# A helical minibinder against a plant armadillo repeat protein

The binder covered a mostly helical surface of an armadillo repeat-containing domain-containing protein from Magnoliopsida, the flowering plants. That surface ran from an aromatic and methionine patch, through a polar stretch, to a hydrophobic patch bordered by arginines. All structures and effects on binding described here were computed, and however plausible, none was measured.

Target sequence, possibly one domain of the protein: MRALAAHFNTLLFKRRPWNVQSRYFSSFNGKAADEASLEQEAERKIGWLLKLFFAGTATFVAYQFFPYMGDNLMHQSLSLLHVKDPLFKRMGASRLARFAIDDQRRMKIVEIGGAQELLNMLGSARDERTQKEALKALSTLSKSDEAVKALHNAGAISVIKSTPDTFEDAEIGAYKSNLLKRFQDLRYDISS

Starting sequence of the 64-residue binder: PSEAEKIFIGLFMIFKLAIPAILMGMQAEEEAESEEERKEIYRRIRKYLGEQAEKNAKAYAALN

Co-folded model of the target and the binder:
């Protein structure tokens, strides 16, 4: 933790105004037009090199902290599922679904308890918007076979089946069907 | 912890809410179907973020 803190502080807050061009206008060199032109050209090239160094440093810092910020966002999104207000549960589920773009990220969500928390969200939901958002996130997670296994072990099939269908929102039925098809495709028993 | 570490921890606690807060604002615009709903969503977000900021401030004070 201390190493990360020192690294972060050093890289993010160590921007200084470089040099000022005023030294280049020294009267010591003002007599030679060719020398003044060469010095002015050198100053531009040095300034350009400093801009490249600055841009490279900023890019490197952003690249080093980007994965850490994504991990922080994932944990924060999971914590939103614990909030009583369904609005924040929906926000958390939506972010987890957007994070779950490949097998590695889906299994990371499972690893931190996201499968169980999304099922708890679905089972406790009292409105269609919250049910739909939970089902959407579960459907996205189910794209990974290992995640489907974790969902099955958490009792997902019964929770999904107990979620009411409505004619007013065909998306709920579609998400439920897609989810149950994933379990069926992987030979889990979905009868009941 | 050193004075520099305390300052960094305090700044980090402040900034670690910035990205989530921006995303909550964007999600509020996607969620809201009316101006009244949008205002209510932002009120609830401000309350939540205020509670998280207070929690962070208490954690920071415990470092002393």
């Amino acid at each position: 933790m201390r190493a990360l803190a020192a690294h972060f502080n050093t890289l993010l807050f160590k921007r200084r105004p470089w040099n000022v061009q005023s030294r280049y206008f020294s009267s010591f060199n003002g007599k030679a037009a060719d020398e003044a032109s060469l010095e002015q050209e050198a100053e531009r090239k040095i300034g350009w090199l400093l801009k490249l160094f600055f841009a490279g440093t900023a890019t490197f810092v952003a690249y080093q902290f980007f994965p850490y910020m994504g991990d922080n966002l994932m944990h924060q999104s999971l914590s939103l599922l614990h909030v009583k207000d369904p609005l924040f549960k929906r926000m958390g589920a939506s972010r987890l679904a957007r994070f779950a773009i490949d097998d590695q990220r889906r299994m990371k969500i499972v690893e931190i308890g996201g499968a169980q928390e999304l099922l708890n969200m679905l089972g406790s939901a009292r409105d269609e918007r919250t049910q739909k958002e939970a089902l959407k996130a579960l459907s996205t997670l189910s794209k990974s076979d290992e995640a489907v296994k974790a969902l099955h072990n958490a009792g997902a099939i019964s929770v999904i089946k107990s979620t009411p269908d409505t004619f007013e929102d065909a998306e709920i039925g579609a998400y439920k069907s897609n989810l149950l098809k994933r379990f069926q495709d992987l030979r889990y028993d979905i009868s009941s | 912890p050193s004075e520099a570490e305390k300052i960094f921890i305090g700044l980090f606690m402040i900034f670690k809410l910035a990205i989530p807060a921006i995303l909550m604002g964007m999600q509020a615009e996607e969620e809201a179907e009316s101006e009244e709903e949008r205002k209510e969503i932002y009120r609830r977000i401000r309350k939540y973020l205020g509670e998280q900021a207070e929690k962070n401030a208490k954690a920071y004070a415990a470092l002393n």

The binder's first helix lay along the target from Q76 to R129, while its second helix reached the region around L87 and F88. Below, residues numbered under 50 belong to the binder and those over 60 to the target. Each design was made from the running best and compared with it.

## The hydrophobic patch and its arginine border

The M24Q and E31D variant's engagement with the target likely faded sharply. In the first helix, M24 had rested against the target's L80, F88 and M91, while E31 had touched L87 and formed salt bridges with R90 and R129. The variant could not be placed reliably, so its contacts were unknown. A polar amide among greasy side chains and an acid with shorter reach were both plausible liabilities. The starting design remained the running best.

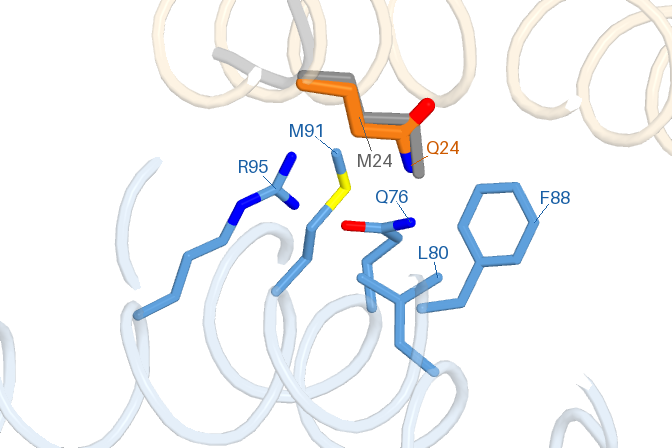
M24Q laid onto the earlier design's pose near L80, F88 and M91, with the old side chain gray, the new one orange and target residues blue. Only one of the repeated predictions is pictured each time, with dashes for its possible hydrogen bonds; the text counts only contacts that most of the models share.

Relative to the running best, F8Y with E31L was predicted to bind worse. Position 8 made no consistent contact with either ring. L31 settled against the target's M91, and the binder's I19 picked up M69, but the salt bridges to R90 and R129 were gone. Hydrophobic contact seemed a poor exchange for charge pairing here, and the changes were dropped.

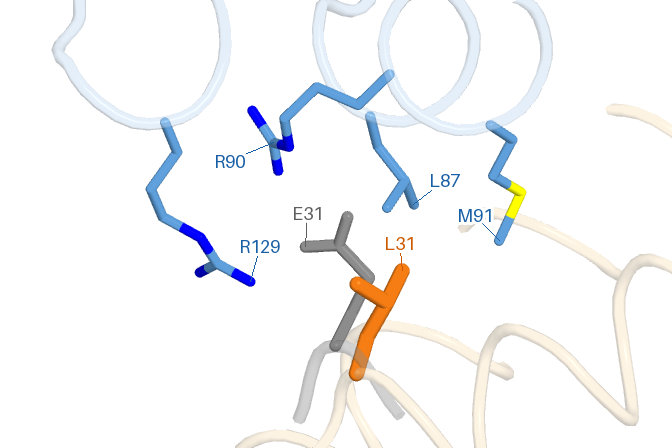
E31L beside the target's L87, R90, M91 and R129.

E5Q and Q27E, both in the first helix, were predicted to disfavor binding. Position 5 had no lasting contact before or after. Q27 had hydrogen-bonded to the target's R95 and to the backbone of M91. E27 formed a salt bridge with R95 but lost the backbone bond, and the binder's Y48 lost its hydrogen bond to Q76. Glutamine can donate a hydrogen bond and charged glutamate cannot, which may explain the result. Neither change was kept.

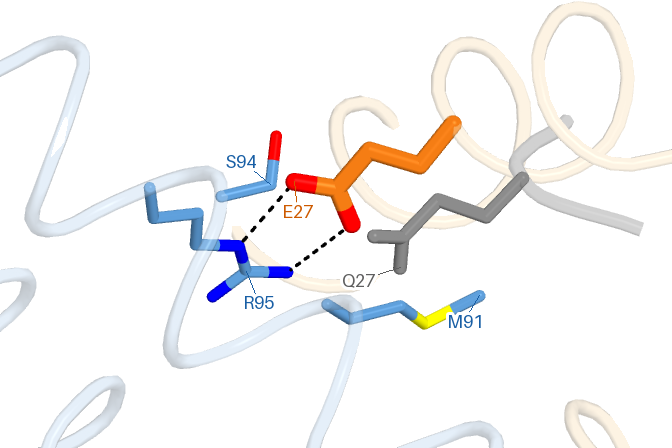
Q27E with the target's M91, S94 and R95.

E33Q with I45V likely favored complex formation. Loop residue 33 went from no regular contact to grazing the target's R129. In the second helix, the smaller V45 kept F88 but gave up M91. Elsewhere, the binder's K16 gained a backbone hydrogen bond with N72 and I19 met M69, while M24 lost L80 and Y48 lost its bond to Q76. The binder may have settled slightly differently, though these mixed contacts did not clearly explain the gain. This design became the running best.

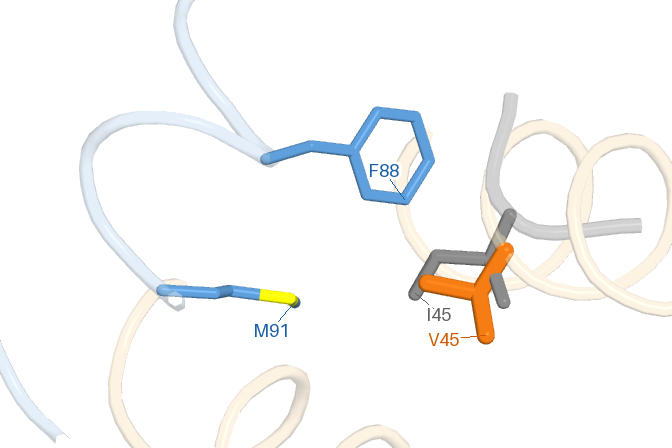
I45V next to the target's F88 and M91.

## Contacts along both helices

With F15H, K16S and R44K, recognition of the target was expected to deteriorate. In the first helix, F15 had lain against the target's M69 and K16 against N72, whereas H15 found no regular partner and S16 only brushed N72. In the second helix, K44 preserved arginine's salt bridge to D85 and its packing on L87 and F88, but the neighboring V45 lost F88. Contact thinned on both helices, so no single change could be blamed, and the design was set aside.

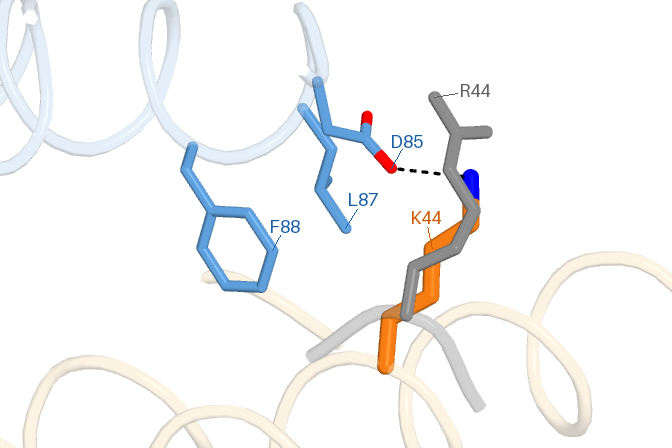
R44K among the target's D85, L87 and F88.

Here E30L with E31Q lowered predicted binding greatly. E30 had paired with the target's R98, and E31 with R90 and R129. No trustworthy pose emerged for the variant. Removing neighboring negative charges opposite an arginine-rich surface was the likely cause, and both glutamates stayed.

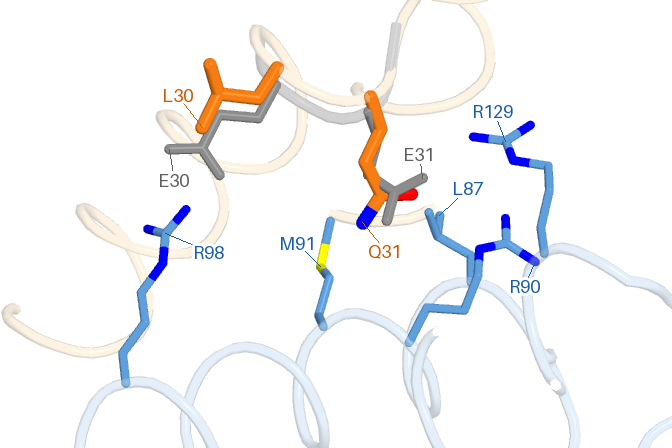
E31Q and E30L with the target's L87, R90, M91, R98 and R129.

The K16I and I41L variant's engagement likely weakened a great deal. K16 had packed against the target's N72 and hydrogen-bonded with it through the backbone, while I16 merely skimmed M69. L41, in the second helix, met L87 just as isoleucine had, and the binder's F12 gained V61. Losing N72 was the more visible cost, although it hardly accounted for so large a drop. The running best was unchanged.

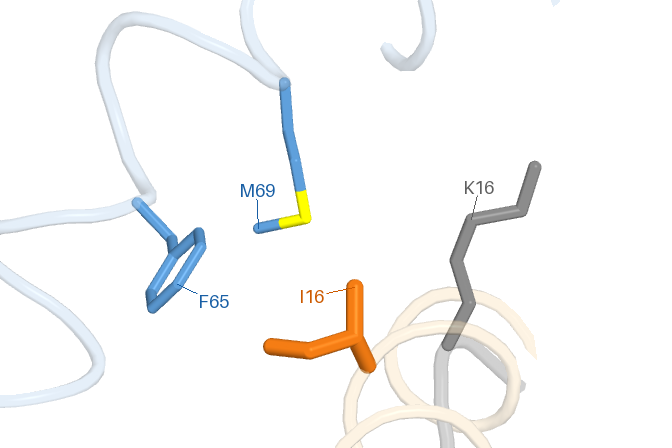
K16I near the target's F65 and M69, with the old binder laid onto the new pose.

Compared with the running best, I19Y with R44Y was expected to bind far worse. I19 had nestled against the target's M69 and L73, and R44 had paired with D85 while lying across L87 and F88. The variant's placement was too uncertain to read. Tyrosine may have been too bulky at 19, and it could not supply a positive charge at 44. Both changes were discarded.

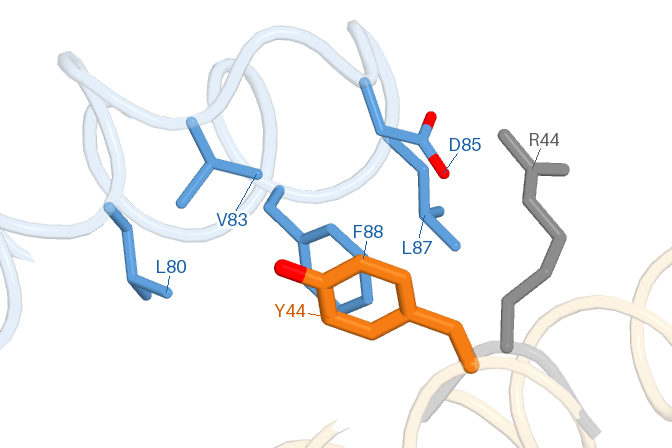
R44Y laid onto the earlier design's pose, near the target's D85, L87 and F88.

## The polar stretch and the aromatic patch

P20R and Y48A, one in each helix, strongly disfavored binding in the model. P20 had packed on the target's L73 and Q76, with a backbone hydrogen bond to R95, whereas R20 scarcely reached Q76. A48 kept F88 but lost L80. The binder's F15 gained F65, yet K16 lost its bond to N72 and V45 lost F88. A positive charge near R95 and the removal of a large ring could each have hurt, and neither change was carried forward.

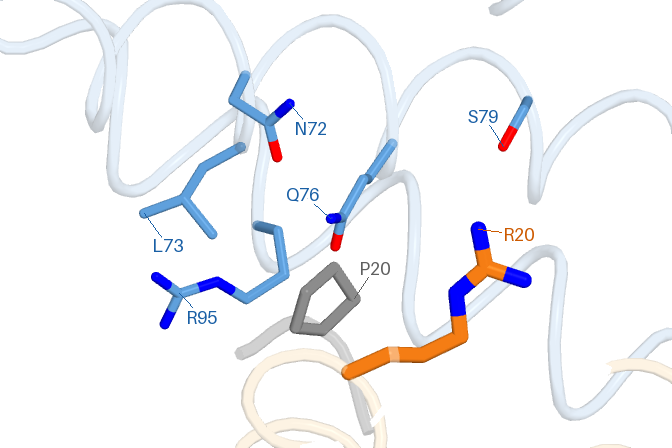
P20R with the target's N72, L73, Q76, S79 and R95.

F15H, K16S and P20N together likely favored complex formation by a wide margin. H15 lay against the target's F65 instead of M69, S16 hydrogen-bonded to N72 and Q76, and N20 packed on Q76 while hydrogen-bonding to R95. The binder's L11 also gained F65, and F12 gained M69 and N72, although L23 lost L73. This design became the running best.

F15H and K16S had fared worse alongside R44K, so their value appeared to depend on context. Replacing proline, which lacks the backbone NH that a helix normally uses, may have let this stretch seat its small polar side chains against the target. P20N was never tested alone, however, so the credit belonged to the combination.

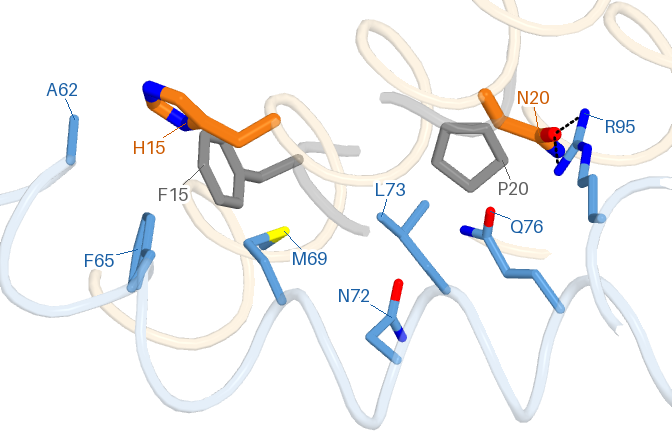
P20N and F15H with the target's F65, M69, N72, Q76 and R95.

Given F12I, H15W and L23D, recognition was expected to deteriorate severely. F12 had spanned the target's F65, Y68, M69 and N72, but I12 reached only F65 and Y68. W15 lay against M69 instead of F65. D23 kept leucine's contact with R95 and added salt bridges to R95 and R98, and N20 gained a backbone bond to R95, while the binder's M24 slipped off L80, which it had regained. The new charge pairs apparently could not offset the disturbed packing, and the design was dropped.

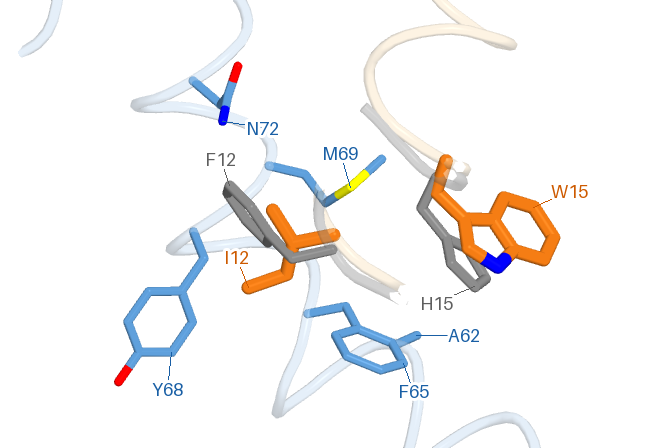
F12I and H15W with the target's F65, Y68, M69 and N72.

Here N20T with E30I cut predicted binding steeply. T20 hydrogen-bonded to the target's Q76 but no longer to R95, and I30 made only glancing contact with R98, where glutamate had formed a salt bridge. Each change thus gave up a polar link to an arginine, and either loss could have mattered. Neither was adopted.

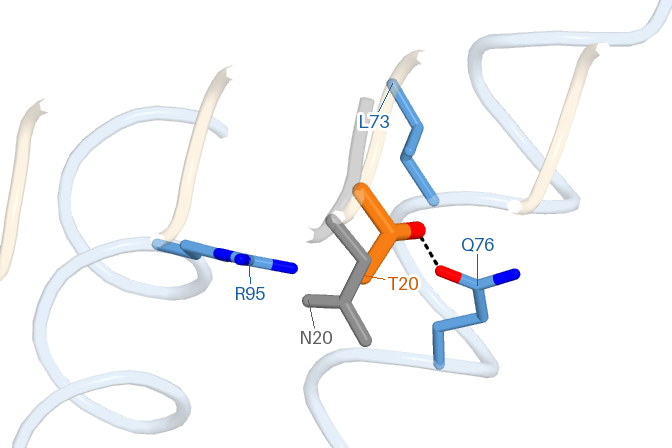
N20T beside the target's L73, Q76 and R95.

The S16N, N20Q and E30Y variant's hold on the target likely loosened. N16 bonded to the target's N72 but not Q76, Q20 bonded to both Q76 and R95, and Y30 lost R98 without finding another partner. The pose shifted, taking the binder's L11 off F65 and F12 off F65 and Y68. The longer side chains at 16 and 20 may have displaced the helix, though the lost salt bridge was also a candidate. The running best stood.

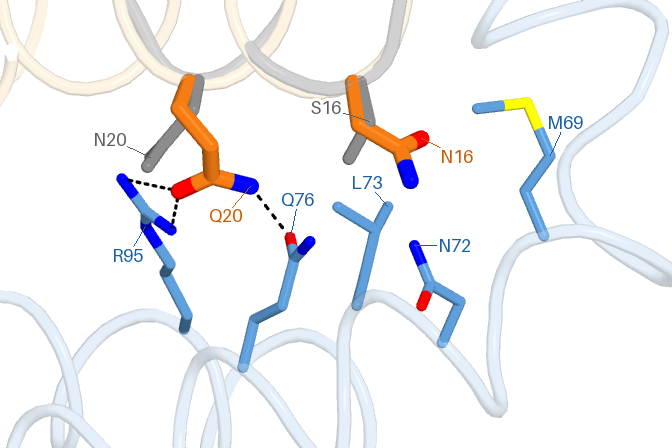
N20Q and S16N near the target's N72, Q76 and R95, with the old binder laid onto the new pose.

## Around M91

Against the running best, F12L with Q27R was predicted to bind much worse. L12 kept the target's Y68, M69 and N72 but lost F65. R27 still packed on M91 and gained a hydrogen bond to S94 and a salt bridge to E133. However, it gave up glutamine's bonds to R95 and the M91 backbone, and brought a positive charge close to R90. Repulsion and reduced aromatic packing may both have contributed, and the changes were rejected.

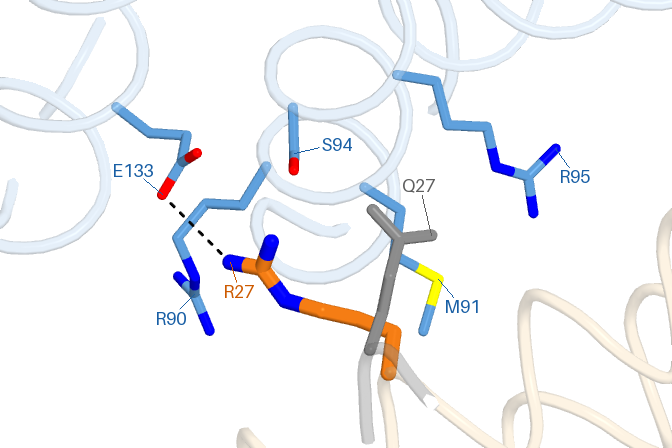
Q27R among the target's R90, M91, S94, R95 and E133.

M24W with E30Y likely disfavored complex formation heavily. M24 had fitted against the target's L80, F88 and M91, and E30 had paired with R98. The variant yielded no dependable pose. A rigid indole may have crowded the space that flexible methionine filled, compounding the loss of charge at 30. Neither change was kept.

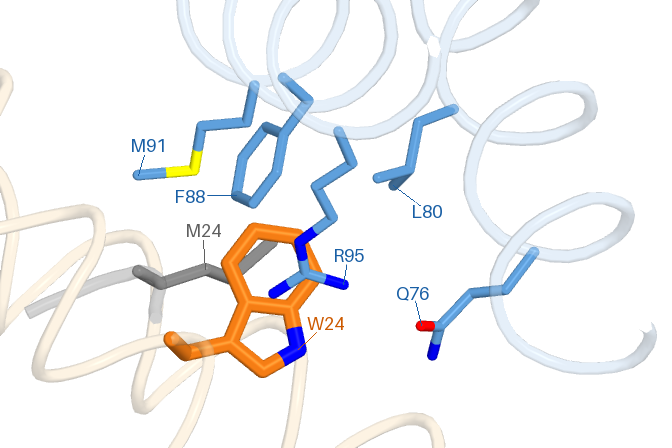
M24W laid onto the earlier design's pose, near the target's L80, F88 and M91.

## The whole interface

The overall best design carried F15H, K16S, P20N, E33Q and I45V. It was predicted to bind far better than the start, with a confidently modelled interface.

Its sequence: PSEAEKIFIGLFMIHSLAINAILMGMQAEEEAQSEEERKEIYRRVRKYLGEQAEKNAKAYAALN

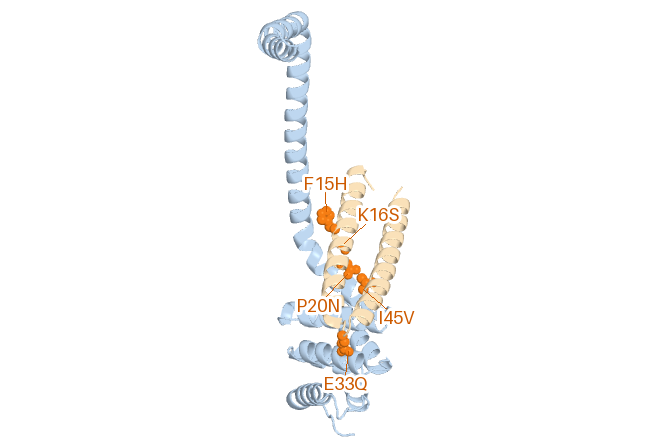
The final complex, with the target pale blue, the binder pale orange and side chains that differ from the start as orange spheres.

Because changes always came in groups, preferences at single positions remained inferences. Over the target's F65, Y68 and M69, the predictions favored a broad ring at binder position 12, supported by F8, L11, H15 and I19. Opposite N72, Q76 and R95, they favored compact polar residues, S16 and N20, along with Q27, an amide able to bond with both R95 and the M91 backbone.

On the target's L80, L87, F88 and M91, the predictions favored flexible M24 with hydrophobic support from I41, V45 and Y48. Around that patch they favored complementary charges: binder E30 for R98, E31 for R90 and R129, E37 for R129, and R44 for D85. They argued against removing the acids at 30 and 31, placing arginine at 20 or 27, shrinking F12 or Y48, and putting bulky rings at 19 or 24. New salt bridges did not rescue designs that also gave up existing packing or hydrogen bonds.